# Self-Test: Binder Mutations Around an Exposed Tryptophan

A tryptophan side chain on the face of a β-strand is the most distinctive feature of this site: broad, flat, aromatic, and able to pack against apolar groups. It belongs to a DRBM domain-containing protein from the fungus *Tulasnella calospora*. DRBM domains are best known for binding double-stranded RNA. Here the partner is a small helical protein, the binder.

Target sequence: MEGQRFFMTMHNMQQKQIIMYREEQHERGPSNAPEWEIWIHVSAVNTTLGYNNIANQSFWQRASQKQQARDLVARQVLLALGVNPYEIQ

Starting binder sequence: SEELLREIRILKRMIREILRNIDRMTAEELAEALSRVIRYAGRARIHAIYEGARPALAVVKAAPKVGLPEAKEVIKEALEKLLSYLDEEEQ

Predicted complex (target, then binder):
Amino acid sequence: MEGQRFFMTMHNMQQKQIIMYREEQHERGPSNAPEWEIWIHVSAVNTTLGYNNIANQSFWQRASQKQQARDLVARQVLLALGVNPYEIQ
Amino acid sequence: SEELLREIRILKRMIREILRNIDRMTAEELAEALSRVIRYAGRARIHAIYEGARPALAVVKAAPKVGLPEAKEVIKEALEKLLSYLDEEEQ
Repeated sequence: MEGQRFFMTMHNMQQKQIIMYREEQHERGPSNAPEWEIWIHVSAVNTTLGYNNIANQSFWQRASQKQQARDLVARQVLLALGVNPYEIQ
Repeated sequence: SEELLREIRILKRMIREILRNIDRMTAEELAEALSRVIRYAGRARIHAIYEGARPALAVVKAAPKVGLPEAKEVIKEALEKLLSYLDEEEQ
């Protein structure tokens, strides 16, 4: 559960059709010390609910663990939407 | 190439200056500084920086809703990752 809180929130918002995005994952670096690079490509946002329109923006982050990289990039997306992820769930 | 290395060094300098000053910058000053990074990276065709700095600008624009200190923490993390990318490209 730790390291996935922000990603779970963003995913739930997609399930509710508040945001539409696609995830792109890349493993980089040497095989004995990999680094994950995660991209979130936002295609649509339901702005009638008061969320900032970040459609057609891409977000990326890197971390040594995939779950961490996913959560870091999701935090960026949530903040850009105008959501304080520390105040939900 | 020598031109690409010069462009990388200029971008690193711009980003370091933002990081150095960010705690005392207004949201407007930060947005302007990030916009300059985005424009420069676009002209230099350094796509990863162009795409990486745009999320930082989006976060600044959300500051009225999420708080400027919180936005700045995420922006610092983003800019540090951009510097790391540029360090790799300079090698």

The tryptophan is target Trp60. Near it on the strands lie target Trp39, Phe59 and Arg62. A target helix adds Arg75, Gln76, Leu79 and Ala80, and loops add Gly50, Asn52, Gly82 and Val83. The binder covers this surface with its third and fourth helices.

Every structure and every binding outcome below comes from a computer model's assessment of the interface, not from a laboratory measurement. Each design is compared with the parent, meaning the best design so far. Try to answer each question before reading on.

## Lys65Asn

Q: Would Lys65Asn strengthen how the binder grips the target?

A: No, it is predicted to weaken the grip, so the parent keeps Lys65. This residue sits on binder helix 3, facing the target's loops. In the parent, its side chain hydrogen-bonds to the backbone of target Gly50 and to target Asn52, and it also lies against target Gly82. The model gives no reliable placement for Asn65, so its new contacts are unknown. A likely reason for the loss is that asparagine, though polar, is shorter than lysine and carries no charge.

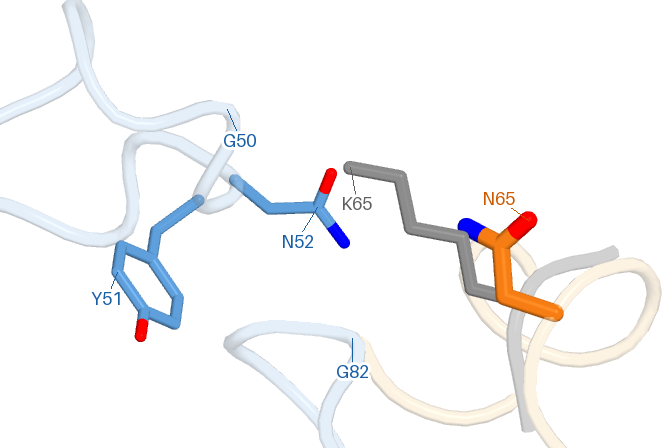
Lys65Asn in close-up, with the old side chain gray, the new one orange, and target residues Gly50, Tyr51, Asn52 and Gly82 blue. The close-ups each come from a single predicted structure, whose polar contacts are dashed; some don't hold up in repeat predictions, and the text doesn't count them.

## Lys81Trp

Q: Does Lys81Trp strengthen how the binder holds onto the target?

A: No, binding is predicted to stay roughly where it was, and the parent is unchanged. Lys81 is on binder helix 4, where its side chain hydrogen-bonds to the backbone of target Arg62. The mutation swaps a flexible positive charge for a large aromatic ring. The variant's pose is too uncertain to show what the ring touches, so the contacts cannot explain the even result.

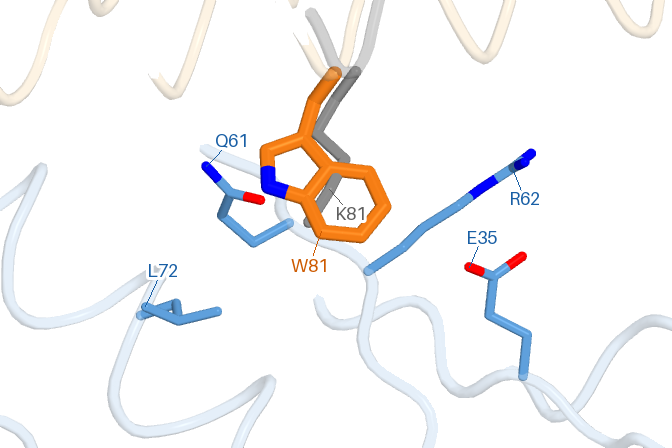
Lys81Trp in close-up, with target residues Glu35, Gln61, Arg62 and Leu72.

## Lys65His

Q: Good or bad for binding: Lys65His?

A: Bad, according to the prediction, and Lys65 stays. The parent's lysine has the same role as before, bonding to the backbone of target Gly50 and to target Asn52 while covering target Gly82. Histidine can also form hydrogen bonds, but its ring is a shorter, stiffer group than lysine's chain. That may leave it poorly suited to serving both loop partners. The model offers no dependable pose to check this against.

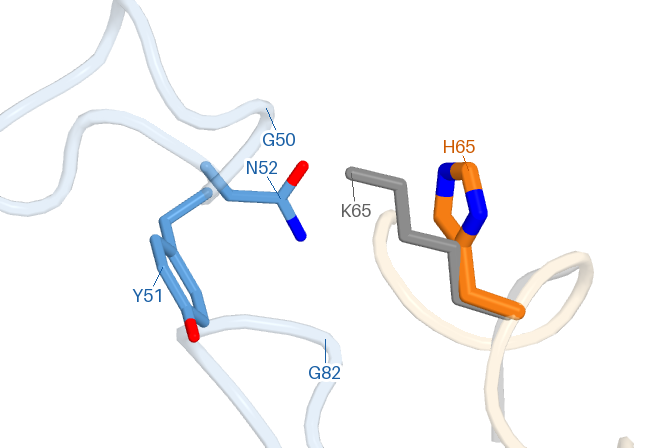
Lys65His in close-up, with target residues Gly50, Tyr51, Asn52 and Gly82.

## Lys81Ala

Q: Is the Lys81Ala variant worse at binding the target than the parent?

A: No, it is predicted to be better, and Ala81 is carried forward. The lysine's hydrogen bond to the backbone of target Arg62 disappears. In its place, the small alanine on helix 4 rests against target Trp60. Elsewhere, the backbone of binder Glu77 gains a hydrogen bond to target Gln61. The gain probably reflects a small apolar group suiting the tryptophan's surface, without lysine's positive charge next to a target arginine.

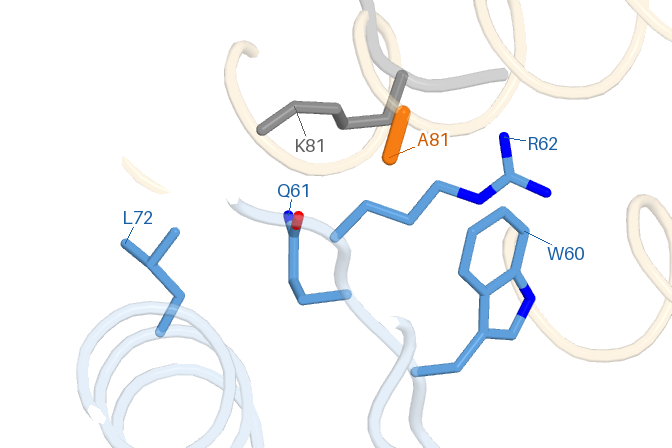
Lys81Ala in close-up, with target residues Trp60, Gln61, Arg62 and Leu72.

## Glu51Gln

Q: If it isn't too much trouble, could you let me know whether Glu51Gln is likely to hurt the interaction with the target?

A: Yes, it likely hurts it, so the parent keeps Glu51. This helix 3 residue lies against target Trp39, and the glutamine is modelled in the same contact. The two side chains are almost the same size, and the main difference is the lost negative charge. The listed contacts do not show why that loss should matter here, so the cause stays open.

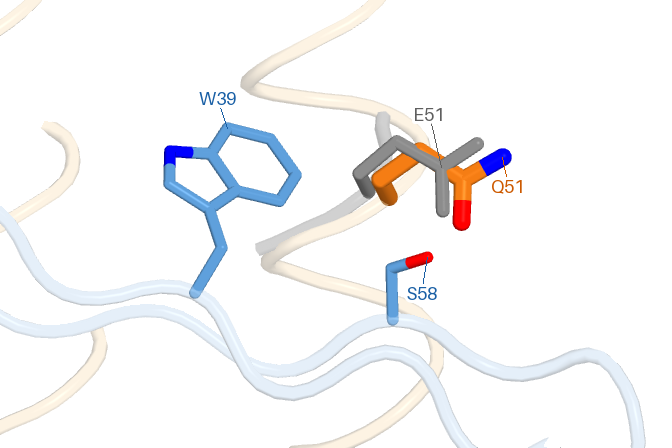
Glu51Gln in close-up, with target residues Trp39 and Ser58.

## Pro55Val

Q: Would Pro55Val strengthen how the binder grips the target?

A: Yes, it is predicted to strengthen binding, and Val55 joins Ala81 in the parent. Position 55 is on helix 3, where the proline packs against target Phe59. Valine keeps that contact and adds one with target Gln76. The wider apolar contact is a plausible reason for the improvement. Proline is also generally a poor fit within a helix, which may contribute.

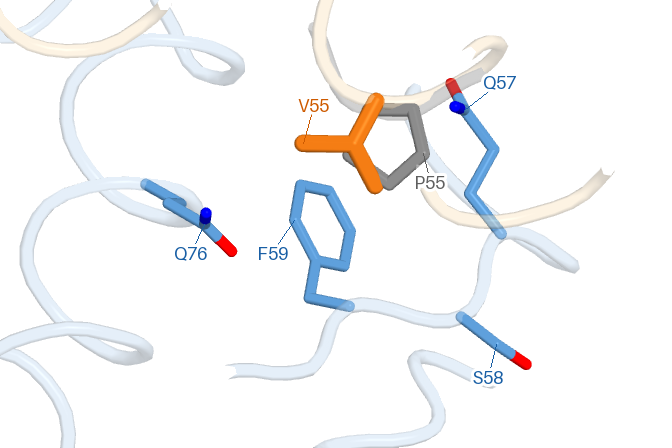
Pro55Val in close-up, with target residues Gln57, Ser58, Phe59 and Gln76.

## Ala58Ser

Q: Does Ala58Ser strengthen how the binder holds onto the target?

A: Yes, the model expects stronger binding, and Ser58 is carried forward with Val55 and Ala81. In the parent, Ala58 on helix 3 makes only slight contact with target Gln57 and Ala80. The serine forms a hydrogen bond with target Gln57. The likely benefit is that a small hydroxyl group gives the polar glutamine a partner while adding very little bulk.

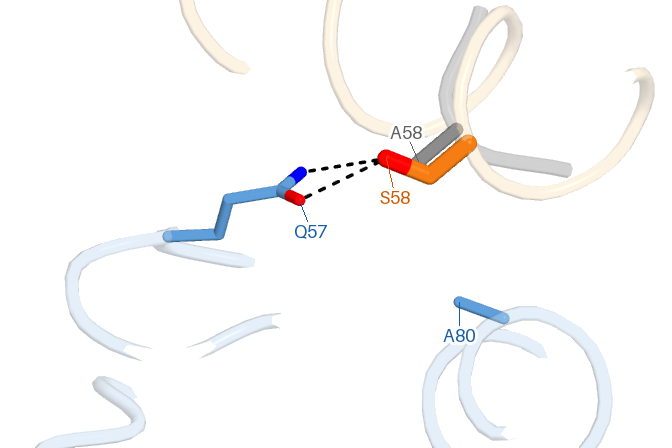
Ala58Ser in close-up, with target residues Gln57 and Ala80.

## Glu88Asp

Q: Good or bad for binding: Glu88Asp?

A: Neither good nor bad, by prediction, so the parent keeps Glu88. Near the end of helix 4, the glutamate forms salt bridges with target Arg28 and Arg62, although target Glu35, of like charge, is close by. The shorter aspartate keeps the bridge to Arg62 but loses the one to Arg28. Small contacts shift elsewhere too: binder Tyr85 now packs on target Arg62, while binder Glu51 loses a hydrogen bond to the backbone of target Ser58. Keeping the negative charge beside Arg62 may be enough to hold binding level.

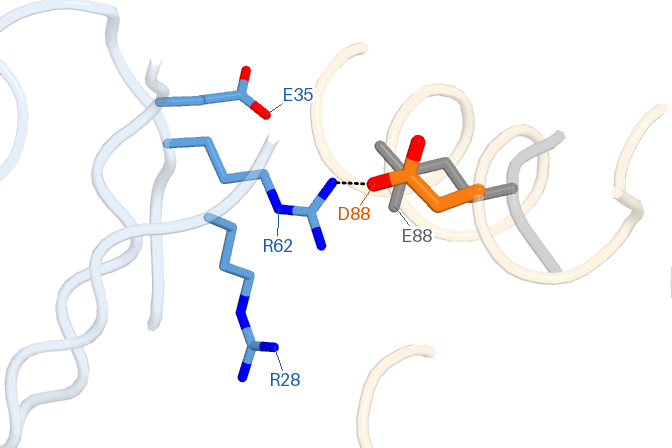
Glu88Asp in close-up, with target residues Arg28, Glu35 and Arg62.

## Val66Ala

Q: Is the Val66Ala variant worse at binding the target than the parent?

A: Yes, it is predicted to be far worse, and Val66 stays. On helix 3, this valine packs against target Leu79, Gly82 and Val83. The alanine keeps only faint contact with target Leu79 and Asn84. Other contacts go as well, including that of binder Val59 with target Ala80 and that of binder Val74 with target Gln76. The simplest inference is that alanine is too small to fill this apolar spot.

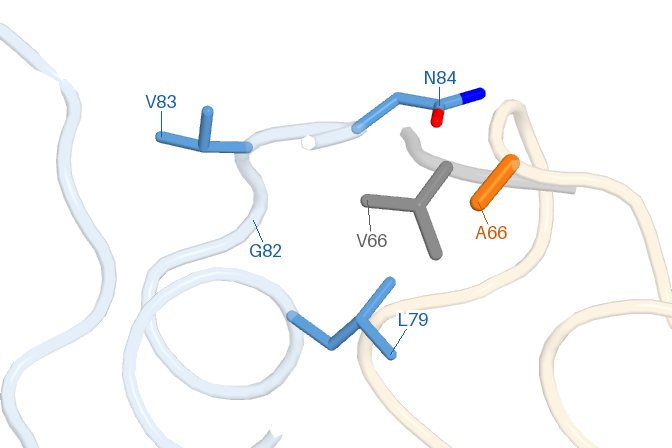
Val66Ala in close-up, with target residues Leu79, Gly82, Val83 and Asn84.

## Val74Phe

Q: Could you let me know whether Val74Phe is likely to hurt the interaction with the target?

A: Yes, it likely hurts it badly, so the parent keeps Val74. The valine sits on helix 4 against the target's helix, touching Arg75, Gln76 and Leu79. Phenylalanine is also apolar but much larger, and may simply not fit in the space valine occupies. The model finds no trustworthy pose for the variant, so that remains an inference.

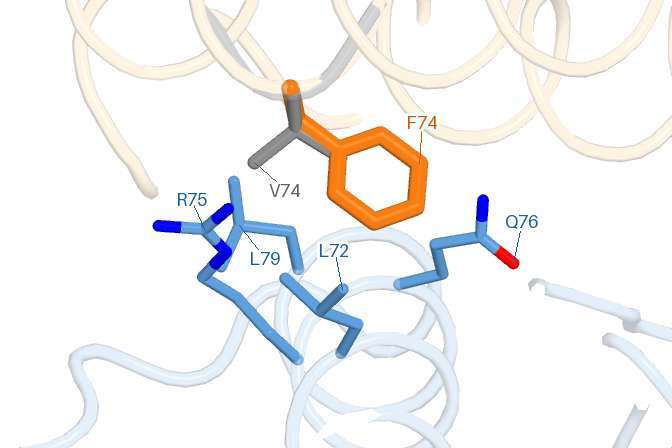
Val74Phe laid onto the earlier design's pose, with target residues Leu72, Arg75, Gln76 and Leu79.

## Lys65Gly

Q: Would Lys65Gly strengthen how the binder grips the target?

A: No, it is expected to weaken the grip, and Lys65 remains. Glycine has no side chain to replace the hydrogen bonds to the backbone of target Gly50 and to target Asn52, or the packing on target Gly82. Only a faint touch on target Asn84 is left. Some contacts appear elsewhere, such as a hydrogen bond from binder Ser84 to target Arg62, but they do not appear to compensate. Losing the long, polar side chain is the likely cause.

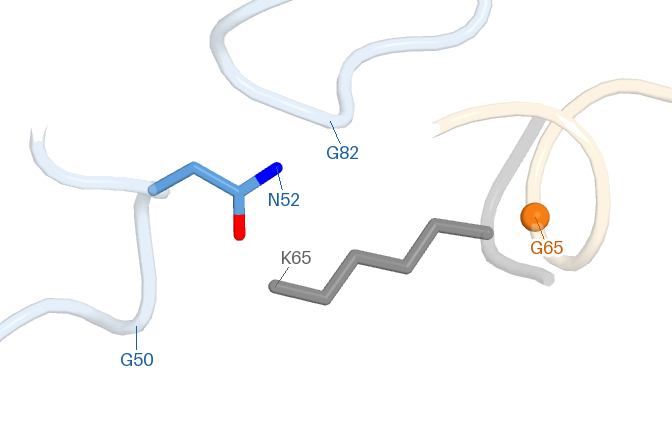
Lys65Gly in close-up, with target residues Gly50, Asn52 and Gly82.

## Glu88Tyr

Q: Does Glu88Tyr strengthen how the binder holds onto the target?

A: No, binding is predicted to get weaker, so Glu88 stays. The parent's glutamate has salt bridges to target Arg28 and Arg62. Tyrosine is neutral and barely meets Arg62, even though its departure from negative charge also removes the repulsion near target Glu35. Binder Tyr85 does pack on Arg62 in this variant. The loss of charge pairing with the arginines probably outweighs these changes.

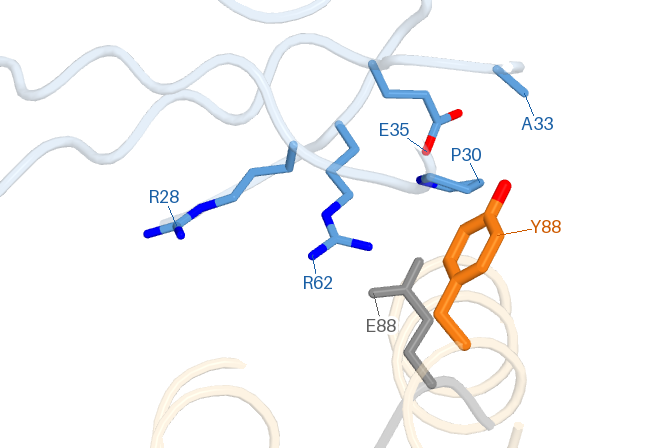
Glu88Tyr in close-up, with target residues Arg28, Pro30, Ala33, Glu35 and Arg62.

## Glu70Asp

Q: Good or bad for binding: Glu70Asp?

A: Neither, as far as the model can tell, and the parent is unchanged. Glu70, on helix 4, has only marginal contact with target Leu79, and the aspartate is no different. The mutation shortens the side chain but keeps its negative charge. With so little contact at stake, a level result is unsurprising.

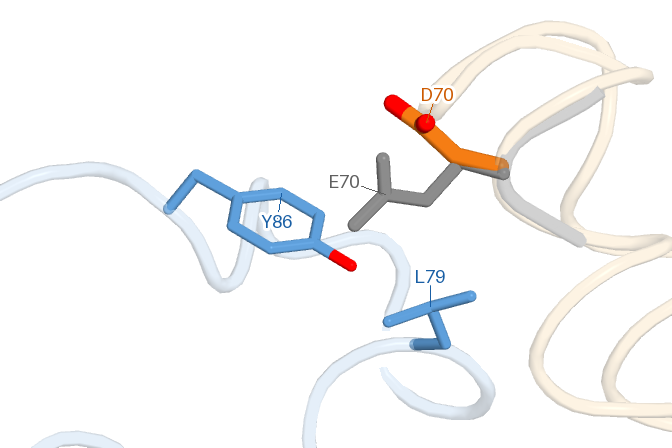
Glu70Asp in close-up, with target residues Leu79 and Tyr86.

## Val59Ala

Q: Is the Val59Ala variant worse at binding the target than the parent?

A: Yes, it is predicted to be far worse, and Val59 is kept. This helix 3 valine packs on target Leu79 and Ala80, but the alanine only grazes Leu79. Binder Ala62 picks up contact with Leu79, while binder Glu88 loses its salt bridge to target Arg28. The probable reason is lost apolar bulk against the target's helix.

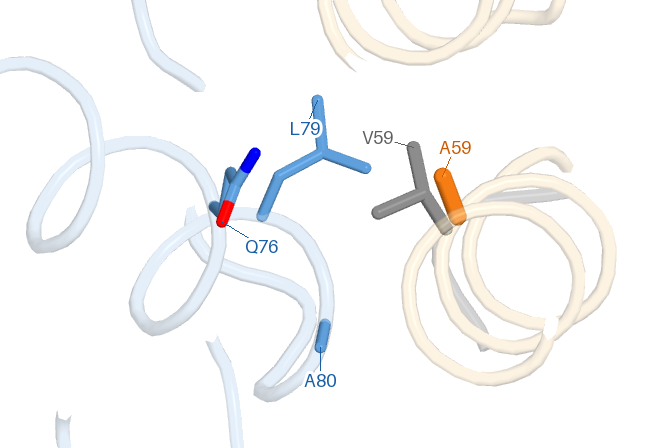
Val59Ala in close-up, with target residues Gln76, Leu79 and Ala80.

## Val74Asp

Q: Is Val74Asp likely to hurt the interaction with the target?

A: Yes, the model expects it to do serious harm, so Val74 stays. The parent's valine packs on target Arg75, Gln76 and Leu79. Aspartate could in principle attract Arg75, but it puts a charge where an apolar group had met Leu79, which is the likely problem. No reliable pose is available to confirm what the new side chain does.

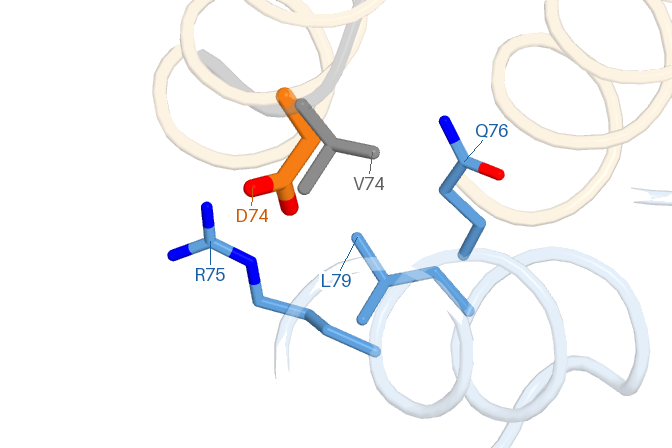
Val74Asp laid onto the earlier design's pose, with target residues Arg75, Gln76 and Leu79.

## Val55Ser

Q: Would Val55Ser strengthen how the binder grips the target?

A: Yes, it is predicted to strengthen binding, so Ser55 replaces Val55 in the parent, beside Ser58 and Ala81. The valine's contact with target Gln76 is lost, but packing on target Phe59 remains. The serine side chain also hydrogen-bonds to the backbone of target Ser58. That added polar contact is a likely source of the gain. Farther away, binder Ser84 gains a hydrogen bond to target Arg62 and binder Glu88 loses its bridge to target Arg28.

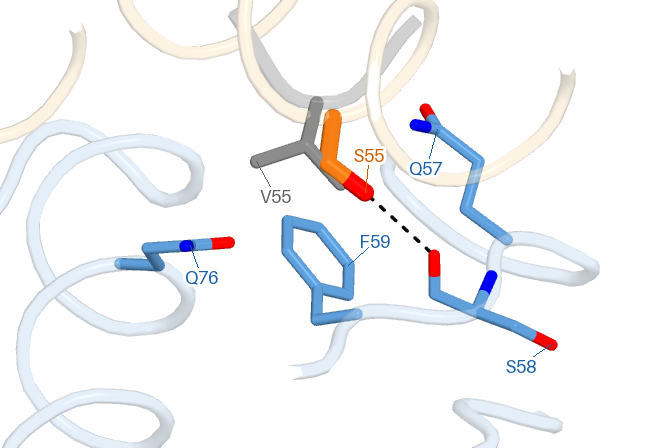
Val55Ser in close-up, with target residues Gln57, Ser58, Phe59 and Gln76.

## Glu88Asp, with Ser55 in the parent

Q: Does Glu88Asp strengthen how the binder holds onto the target now?

A: No, binding is again predicted to stay roughly where it was, and Glu88 remains. In this parent, the glutamate bridges only target Arg62. The aspartate keeps that bridge, with target Glu35 close enough to be an unfavorable neighbor. Retaining the main charge pair probably explains the small effect.

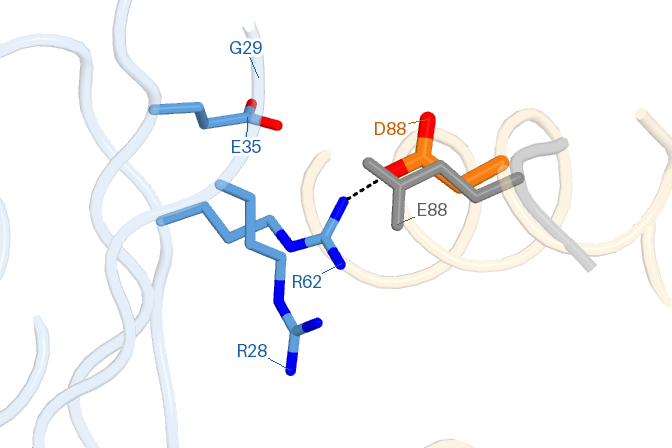
Glu88Asp in the newer parent, with target residues Arg28, Gly29, Glu35 and Arg62.

## Leu82Ser

Q: Good or bad for binding: Leu82Ser?

A: Neither good nor bad, the model predicts, so the parent keeps Leu82. On helix 4, the leucine packs against target Trp60, while the smaller, polar serine hardly reaches it. Binder His47 gains contact with target Trp39, which may offset some of the loss. Trp60 also has other binder neighbors, including Ala48 and Ala81.

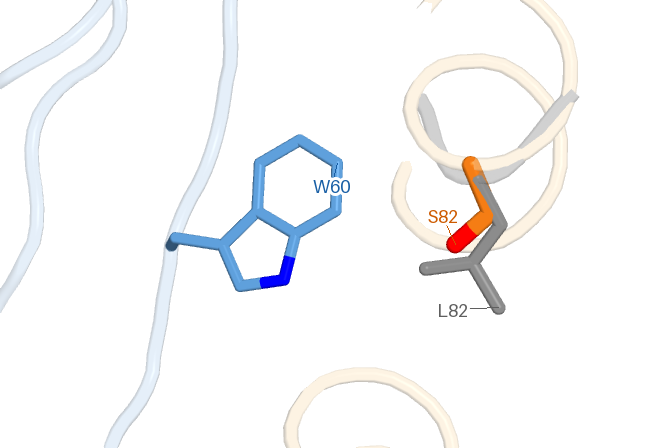
Leu82Ser in close-up, with target residue Trp60.

## The final design

The best design overall carries Pro55Ser, Ala58Ser and Lys81Ala. It is predicted to bind far better than the starting design, and its modelled interface is confident.

Final binder sequence: SEELLREIRILKRMIREILRNIDRMTAEELAEALSRVIRYAGRARIHAIYEGARSALSVVKAAPKVGLPEAKEVIKEALEALLSYLDEEEQ

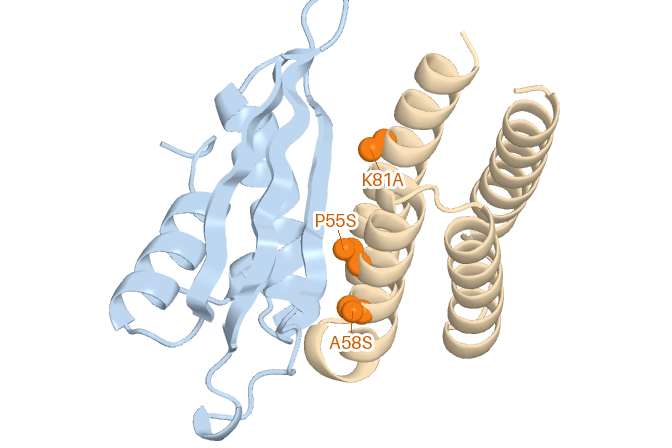
The whole final complex, with the target pale blue, the binder pale orange, and the side chains that differ from the start shown as orange spheres.

## What this target wants from a binder

The predictions favor medium-sized apolar side chains against the target's helix. Val59 and Val66 both suffer greatly when cut to alanine. Val74 tolerates neither a larger ring nor a negative charge, so valine is the best choice tried there.

Facing the loops, position 65 favors a long, positively charged lysine that can reach target Gly50 and Asn52; asparagine, histidine and glycine all fall short. Near target Arg62, position 88 favors a negative charge. Glutamate and aspartate perform alike, while neutral tyrosine does worse.

Small side chains serve well where helix 3 runs past target Gln57, Ser58 and Phe59. Serine is favored at 55 over valine, and valine over proline; serine also beats alanine at 58. Beside target Trp60, alanine is favored at 81, while tryptophan there does no better than the original lysine. Leu82 seems replaceable by serine, at least in the final design.

Glu51 is best kept, though the reason is unclear, and Glu70 offers little to gain from shortening. Above all, the predictions advise against shrinking the valines at the target's helix, placing bulk or charge at 74, or giving up the lysine at 65.